Researcher: The target is a PBP domain-containing protein from Nitrosomonadales, possibly just one domain of it. The site is a largely helical patch with exposed aromatic side chains, and the design is a 79-residue minibinder.

Target sequence: MAQLRTHRWTVLCIGLLCALTLTAHAEETPPLAVIVSNKPELAVVQQLAARELGQIFWRKKQYWQTGVRIHPVNLHAEHPLRIAFSKTILGSMPSEQADYWNGLYFHGTKPPYSVQSEEAVLRYVSATKGAIGYISICELDDRVKPLLWIEQNTVSTSKPDFDCQP

Starting binder: MTREEEIDAVLEYLYKRAGPKHREKLKNFIEDLRNALEEGSAEMLSIVLSGIRMAFEELKKDPEFEGVFDPEYIDELMA

In silico complex, binder last:
């Protein structure tokens, strides 16, 4: 009579553990680093306020305080990091912004320069005076300097603790 | 000839006839169209084509361009 009661408790524990493991796969994108050139003569600023990101990437702010032109760079509209950045900083999907960009462009202001890969962002930002871009925290190298970090819906000056292993 | 190649040709034609009011803007559209095509950016191409369409609508109403181009041809090209 004692053997039937222990079997029911064992099955419940196995089912609960399987359910817990299924919830561990929810993350879509790594945290982003907002980057400028690591070369002093190309990096125009060493600090950036979180609210300035939207002003820069909406092209509402087009010059650094020094008078140097801001060169914002985007990943292409379908890139997961572009989507994450756009939702957090600009408040919408890239596809929802067409009327804004069409109007802005017609009146003489170009959208941010668009590239296909994070390596292209790194090459452009590291070599172009006044450039600013964003990449995964996991793609940082010594060509660039991070100024801000984006994790989920939060912008911070502190580097997030994130494990970049495959 | 692709549609975008035909649009480029129309822009060049209008640019060569443009006075100071329109000349720089037409030049910028030509450069941006060519860059968007070279880079393969669908997002940028869409934005540039929208700007070109709106510019053609303005030129249809501008006395400087009266009789310079066929408005119905432009409408078909940009459709």
């Amino acid at each position: 009579m004692a053997q039937l009661r222990t079997h029911r408790w064992t099955v419940l524990c196995i089912g609960l553990l399987c359910a817990l493991t299924l919830t561990a796969h929810a993350e879509e994108t790594p945290p982003l680093a907002v980057i400028v050139s690591n070369k002093p003569e190309l990096a125009v600023v060493q600090q950036l306020a979180a609210r300035e990101l939207g002003q820069i990437f909406w092209r509402k702010k087009q010059y650094w305080q020094t008078g140097v032109r801001i060169h914002p760079v985007n990943l292409h509209a379908e890139h997961p990091l572009r989507i994450a950045f756009s939702k957090t900083i600009l408040g919408s999907m890239p596809s929802e912004q067409a009327d804004y960009w069409n109007g802005l462009y017609f009146h003489g202001t170009k959208p941010p320069y668009s590239v296909q890969s994070e390596e292209a962002v790194l090459r452009y930002v590291s070599a172009t005076k006044g450039a600013i871009g964003y990449i995964s925290i996991c793609e940082l190298d010594d060509r660039v300097k991070p100024l801000l970090w984006i994790e989920q819906n939060t912008v911070s000056t502190s580097k997030p603790d994130f494990d970049c292993q495959p | 000839m692709t549609r975008e190649e035909e649009i480029d040709a129309v822009l060049e034609y209008l640019y060569k006839r443009a006075g100071p009011k329109h000349r720089e803007k037409l030049k910028n559209f030509i450069e941006d169209l060519r860059n968007a095509l070279e880079e393969g950016s669908a997002e940028m191409l869409s934005i540039v084509l929208s700007g070109i369409r709106m510019a053609f609508e303005e030129l249809k109403k501008d006395p400087e361009f009266e009789g310079v181009f066929d408005p119905e041809y432009i409408d078909e090209l940009m459709a």

How do they meet?

Modeller: Every structure and binding effect here is a computer prediction, not a measurement. The binder's second and third helices gather around the target's Tyr105 and Phe106, with salt bridges to its Arg82 and Lys110. Each candidate mutates the baseline, the best design so far, and is compared with it.

Researcher: What does Glu43Gln do to the binder?

Modeller: It scores far below the baseline. In the binder's third helix, Glu43 rests against target Ala77 and forms the salt bridge with Arg82. Glutamine is similar in size but neutral, and the binder can no longer be placed with confidence, which suggests the charge matters.

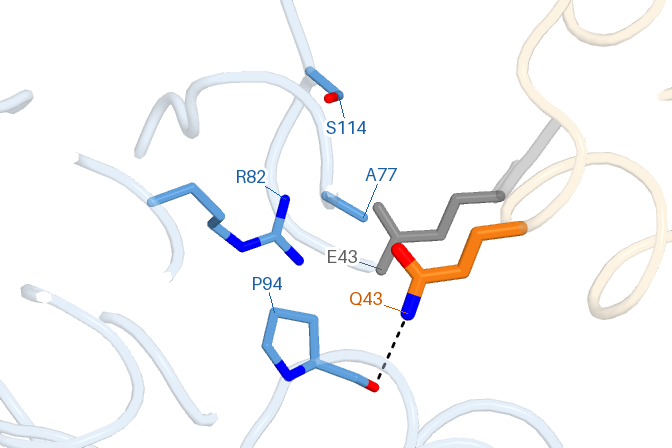
Glu43Gln near target Ala77 and Arg82, with the old side chain gray, the new one orange and target residues blue. Dashes in these pictures mark polar contacts in a single prediction; only those that persist from model to model count as bonds in the text.

Researcher: And Phe29Met, Gly51Asp, Ala55Ile and Glu58Asp together?

Modeller: The modelled interface deteriorates sharply, leaving no reliable pose. Binder Phe29, in the second helix, normally lies against target Tyr105, while Gly51 grazes Tyr105 and Phe106. A carboxylate at 51 might sit badly beside those rings, but no mutation is isolated.

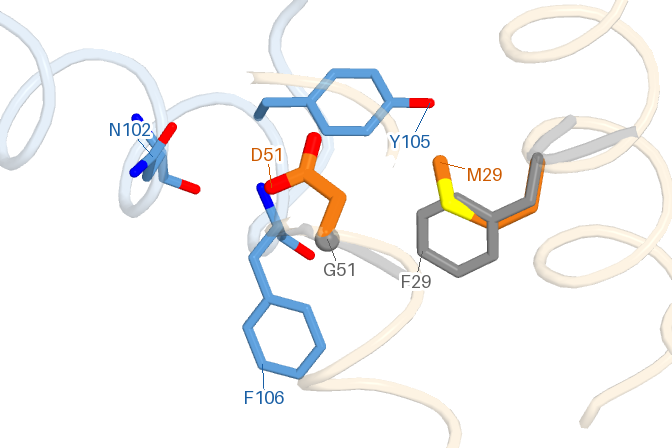
Gly51Asp and Phe29Met, overlaid on the baseline pose, with target Asn102, Tyr105 and Phe106.

Researcher: What about Asn28Gln, Asp32Glu, Ile47Val and Glu58Leu?

Modeller: This scores far below the baseline too, and its placement is uncertain. Binder Ile47 fits against target Trp101, Tyr105 and Pro111, and valine offers less hydrophobic surface. Lengthening binder Asp32 could also upset its polar contacts, so the cause stays open.

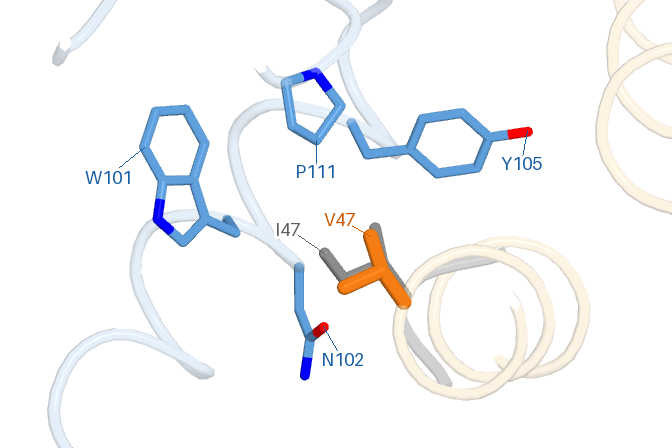
Ile47Val, overlaid on the baseline pose, with target Trp101, Tyr105 and Pro111.

Researcher: How do Lys25Arg, Phe29Asn, Glu39Gln and Ser50Leu fare?

Modeller: The modelled interface deteriorates badly, with no trustworthy arrangement. Leucine cannot make binder Ser50's side-chain hydrogen bond to target Asn102, and asparagine at 29 puts a polar group where a ring meets target Tyr105. Either could contribute.

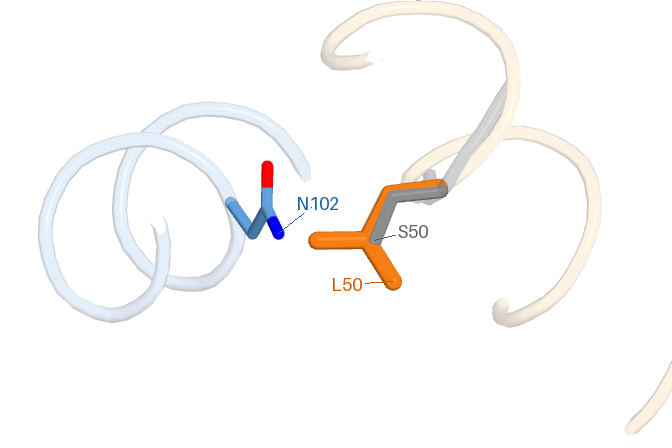
Ser50Leu, overlaid on the baseline pose, with target Asn102.

Researcher: What happens with Asp32Asn alone?

Modeller: It scores far below the baseline. From the binder's second helix, Asp32 touches and hydrogen-bonds to target Tyr105 and pairs with Lys110. Asparagine can still hydrogen-bond, yet no dependable pose emerges, so the negative charge is probably needed.

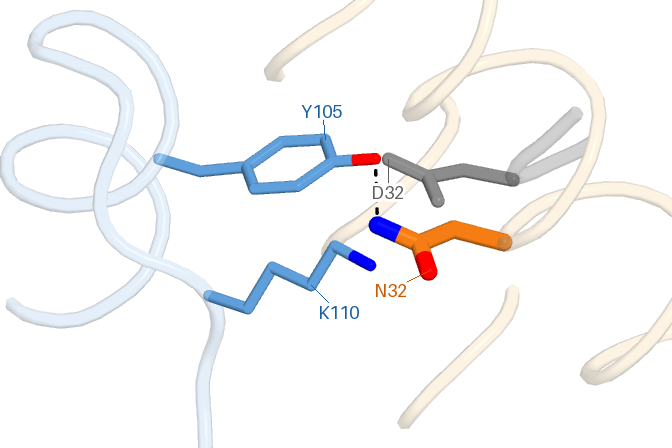
Asp32Asn beside target Tyr105 and Lys110.

Researcher: And Lys25Arg by itself?

Modeller: It scores about level with the baseline and is not kept. Binder Lys25, in the second helix, lies against target Phe106 and hydrogen-bonds to its backbone. Arginine only brushes that residue, so the hydrogen bond appears dispensable, at least with a long, positive replacement.

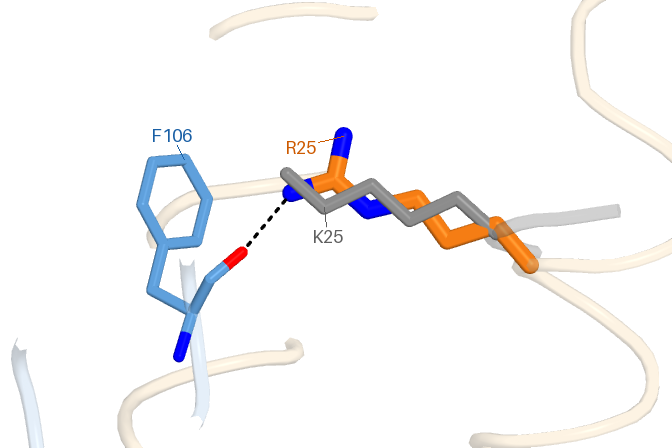
Lys25Arg beside target Phe106.

Researcher: What does Ser46Arg change?

Modeller: The modelled interface holds roughly steady, and the baseline stays. Serine or arginine, this third-helix binder position makes only glancing contact with target Asn102. The longer side chain apparently finds no useful partner.

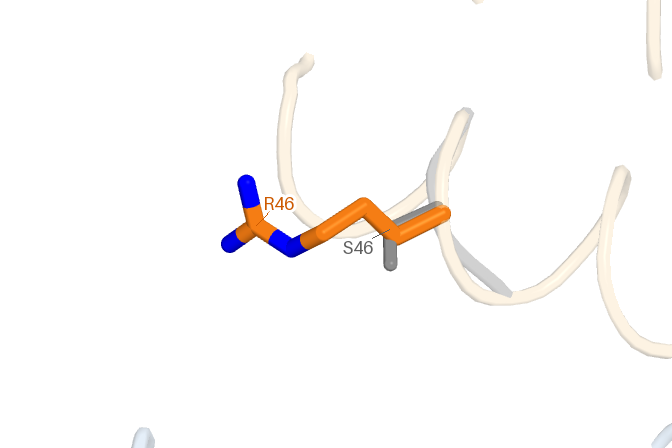
Ser46Arg, with no target residue near enough to be drawn.

Researcher: How about Asn28Trp, Phe29Ile, Met54Arg and Ala55Asp?

Modeller: Together they score far below the baseline, without a convincing pose. Binder positions 28 and 29 face target Tyr105, while 54 and 55 face Phe106. Bulk, shape and charge all change around those rings at once, so no single mutation can be blamed.

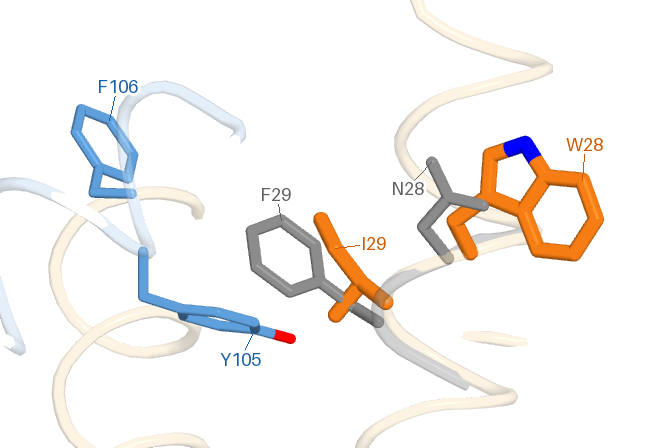
Asn28Trp and Phe29Ile, overlaid on the baseline pose, with target Tyr105 and Phe106.

Researcher: And Lys25Pro?

Modeller: The modelled interface deteriorates. Proline makes no lasting contact with the target, giving up lysine's hold on Phe106. Since arginine loosens that hold without penalty, proline's tendency to distort a helix may be part of the cost.

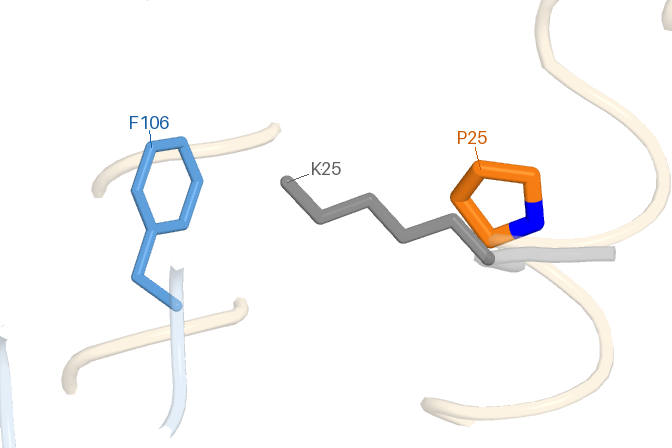
Lys25Pro near target Phe106.

Researcher: What comes of Lys25Leu, Ser46His, Val48Tyr and Gly51Met?

Modeller: That candidate scores far below the baseline, and its position on the target is unresolved. Binder Val48 and Gly51 both sit by target Tyr105. Much larger side chains there might crowd the ring, though the other mutations could matter too.

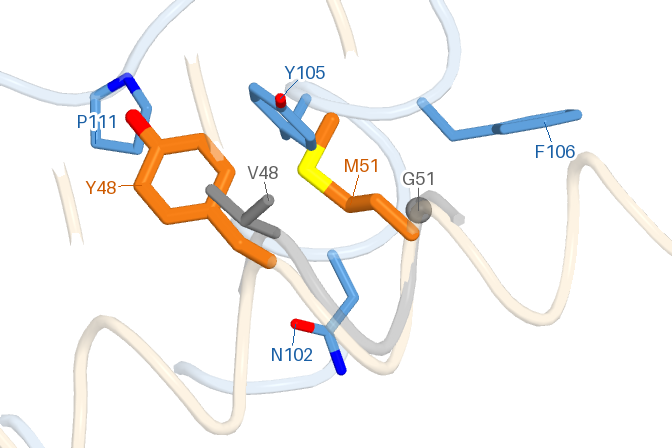
Gly51Met and Val48Tyr, overlaid on the baseline pose, with target Tyr105 and Phe106.

Researcher: What about Phe29Ile on its own?

Modeller: It scores below the baseline. Isoleucine only skims target Tyr105, where phenylalanine sits snugly, and binder Val48 also loses its packing on that ring. A shorter side chain that branches near the backbone probably cannot reach far enough.

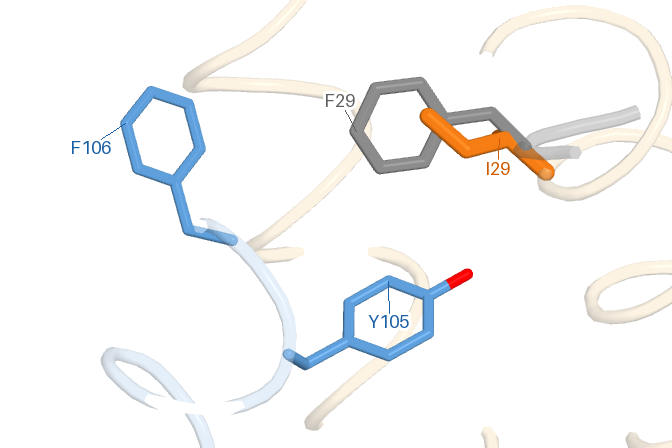
Phe29Ile with target Tyr105 and Phe106.

Researcher: And Phe29Leu, Glu43Asp, Ser46Gly and Ile47Val?

Modeller: The modelled interface deteriorates greatly, and no credible pose remains. Every side chain shrinks. Binder Asp43 keeps its charge but may fall short of target Arg82, while Leu29 and Val47 offer less to target Tyr105. Their effects cannot be separated.

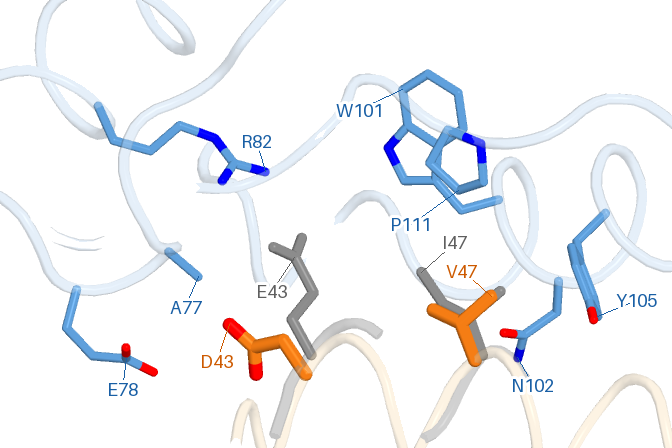
Ile47Val and Glu43Asp, overlaid on the baseline pose, with target Arg82, Trp101 and Tyr105.

Researcher: How does Val48Ala do?

Modeller: It scores far below the baseline. Valine in the binder's third helix presses on target Tyr105, which alanine hardly reaches. Binder Glu39 gains a hydrogen bond to target Tyr113, and binder Met44 now meets target Ser114, but these seem poor compensation for hydrophobic cover on the ring.

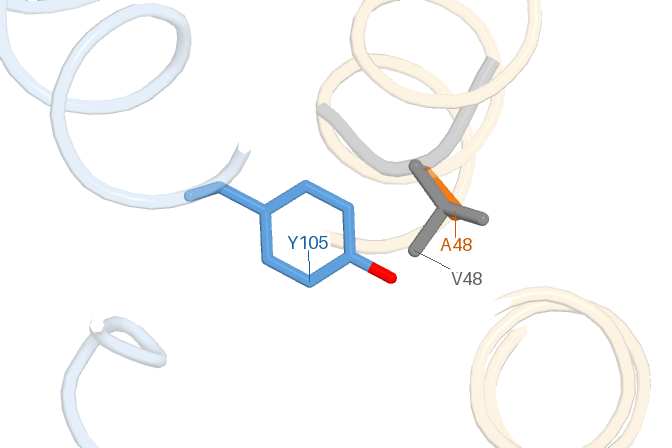
Val48Ala beside target Tyr105.

Researcher: What about Met54Arg alone?

Modeller: The modelled interface improves, making this the new baseline. In the binder's third helix, arginine lies against target Phe106 just as methionine does, so the contacts do not explain the gain. A positive group can interact favorably with an aromatic ring, which is one possibility. Evidently a useful mutation can hide in a losing group, as this one does alongside Asn28Trp, Phe29Ile and Ala55Asp.

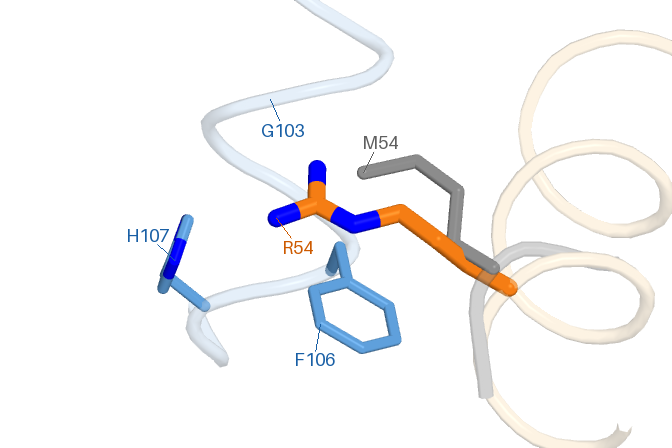
Met54Arg with target Gly103, Phe106 and His107.

Researcher: With Arg54 in place, what do Glu6Lys, Lys25Thr, Phe29Leu and Glu39Asn do?

Modeller: They score far below the baseline. Binder Asn39 hydrogen-bonds to target Tyr113 and Gln116, and binder Ser41 to target Ser114. But binder Thr25 loses target Phe106, and although Leu29 keeps target Tyr105, binder Met44 and Val48 slip off it. Binder Ser50 also stops packing against target Asn102. As with Val48Ala, gains at the edge seem not to repay losses at the center.

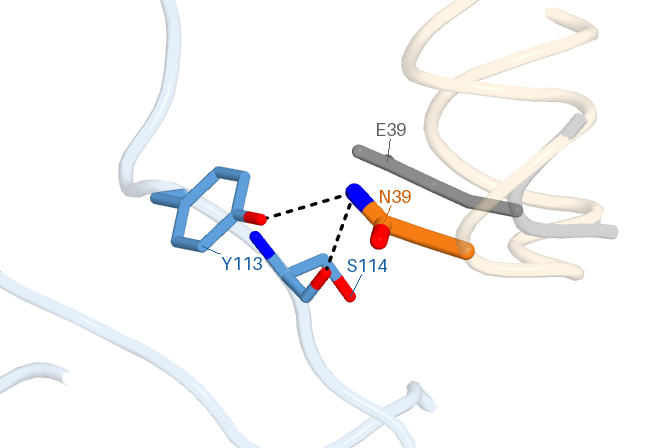
Glu39Asn with target Tyr113 and Ser114.

Researcher: And Ile47Leu?

Modeller: The modelled interface deteriorates. Leucine retains isoleucine's target partners, Trp101, Tyr105 and Pro111, and adds Asn102. However, binder Met44 loses its packing on target Tyr105 and Pro111, and binder Glu43 on target Ala77. The different branching probably unsettles its neighbors.

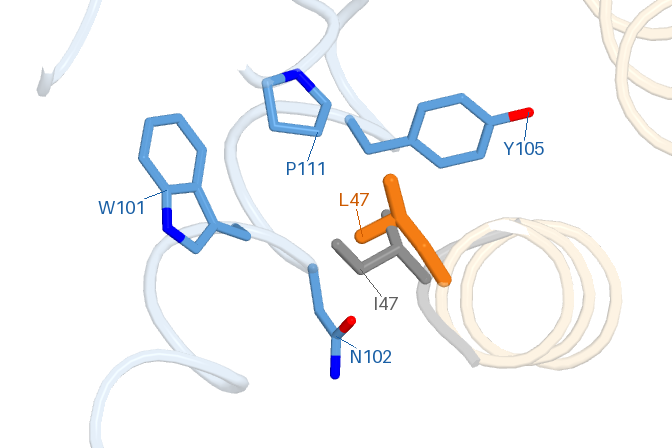
Ile47Leu with target Trp101, Asn102, Tyr105 and Pro111.

Researcher: What does Ser41Asn do?

Modeller: It scores above the baseline and is carried forward with Arg54. This binder residue, in the loop before the third helix, only grazes target Ser114 either way, and binder Glu43 stops packing against target Ala77. The contacts leave the improvement unexplained.

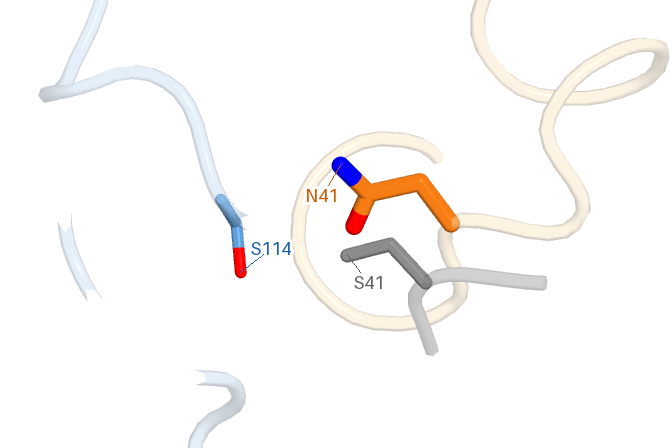
Ser41Asn near target Ser114.

Researcher: How about Phe29Met, Ala55Gln, Glu66Ala and Val68Ile?

Modeller: The modelled interface improves, and all four join the baseline. Binder Met29 stays against target Tyr105, perhaps because it has the reach that isoleucine lacks. Binder Gln55 rests on target Phe106, which alanine only brushes, and binder Met44 gains contact with target Lys110. Binder loop positions 66 and 68 have no steady contact with the target. Fuller cover of Phe106 may help, but the credit belongs to the group.

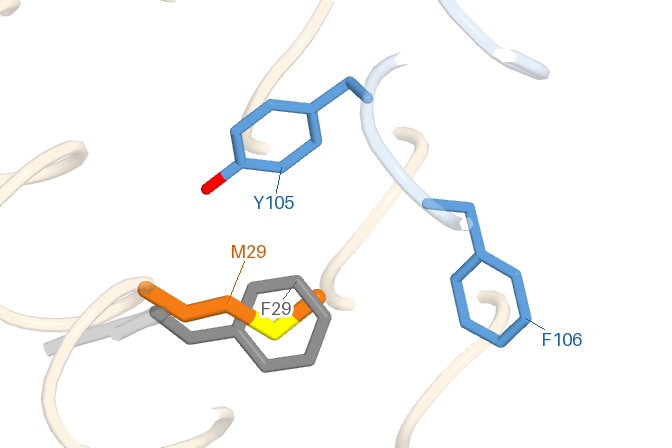
Phe29Met with target Tyr105 and Phe106.

Researcher: Which design is best overall?

Modeller: That one, carrying Phe29Met, Ser41Asn, Met54Arg, Ala55Gln, Glu66Ala and Val68Ile. It scores far above the start, with a confidently predicted interface in which binder Arg54 also hydrogen-bonds to target His107.

Final binder: MTREEEIDAVLEYLYKRAGPKHREKLKNMIEDLRNALEEGNAEMLSIVLSGIRRQFEELKKDPEFAGIFDPEYIDELMA

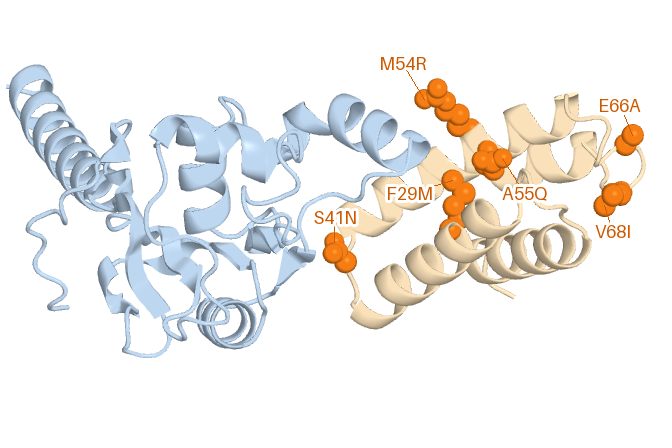
The whole final complex, with the target pale blue, the binder pale orange and side chains that differ from the start as orange spheres.

Researcher: So what does this target want from a binder?

Modeller: The predictions favor close hydrophobic packing around target Tyr105: methionine or phenylalanine at binder position 29, Met44, Ile47 and Val48. They favor negative charges on binder Asp32 and Glu43, facing target Lys110 and Arg82. Around target Phe106, they favor long side chains, with lysine or arginine at binder position 25, arginine at 54 and possibly glutamine at 55. Asparagine is preferred at binder position 41, and binder Ser50 supplies a hydrogen bond to target Asn102, though its value is never tested alone.

They argue against neutralizing either acid, shrinking Val48, or using isoleucine at 29, leucine at 47 or proline at 25. New hydrogen bonds near target Tyr113 look like a poor trade for a looser grip on Tyr105.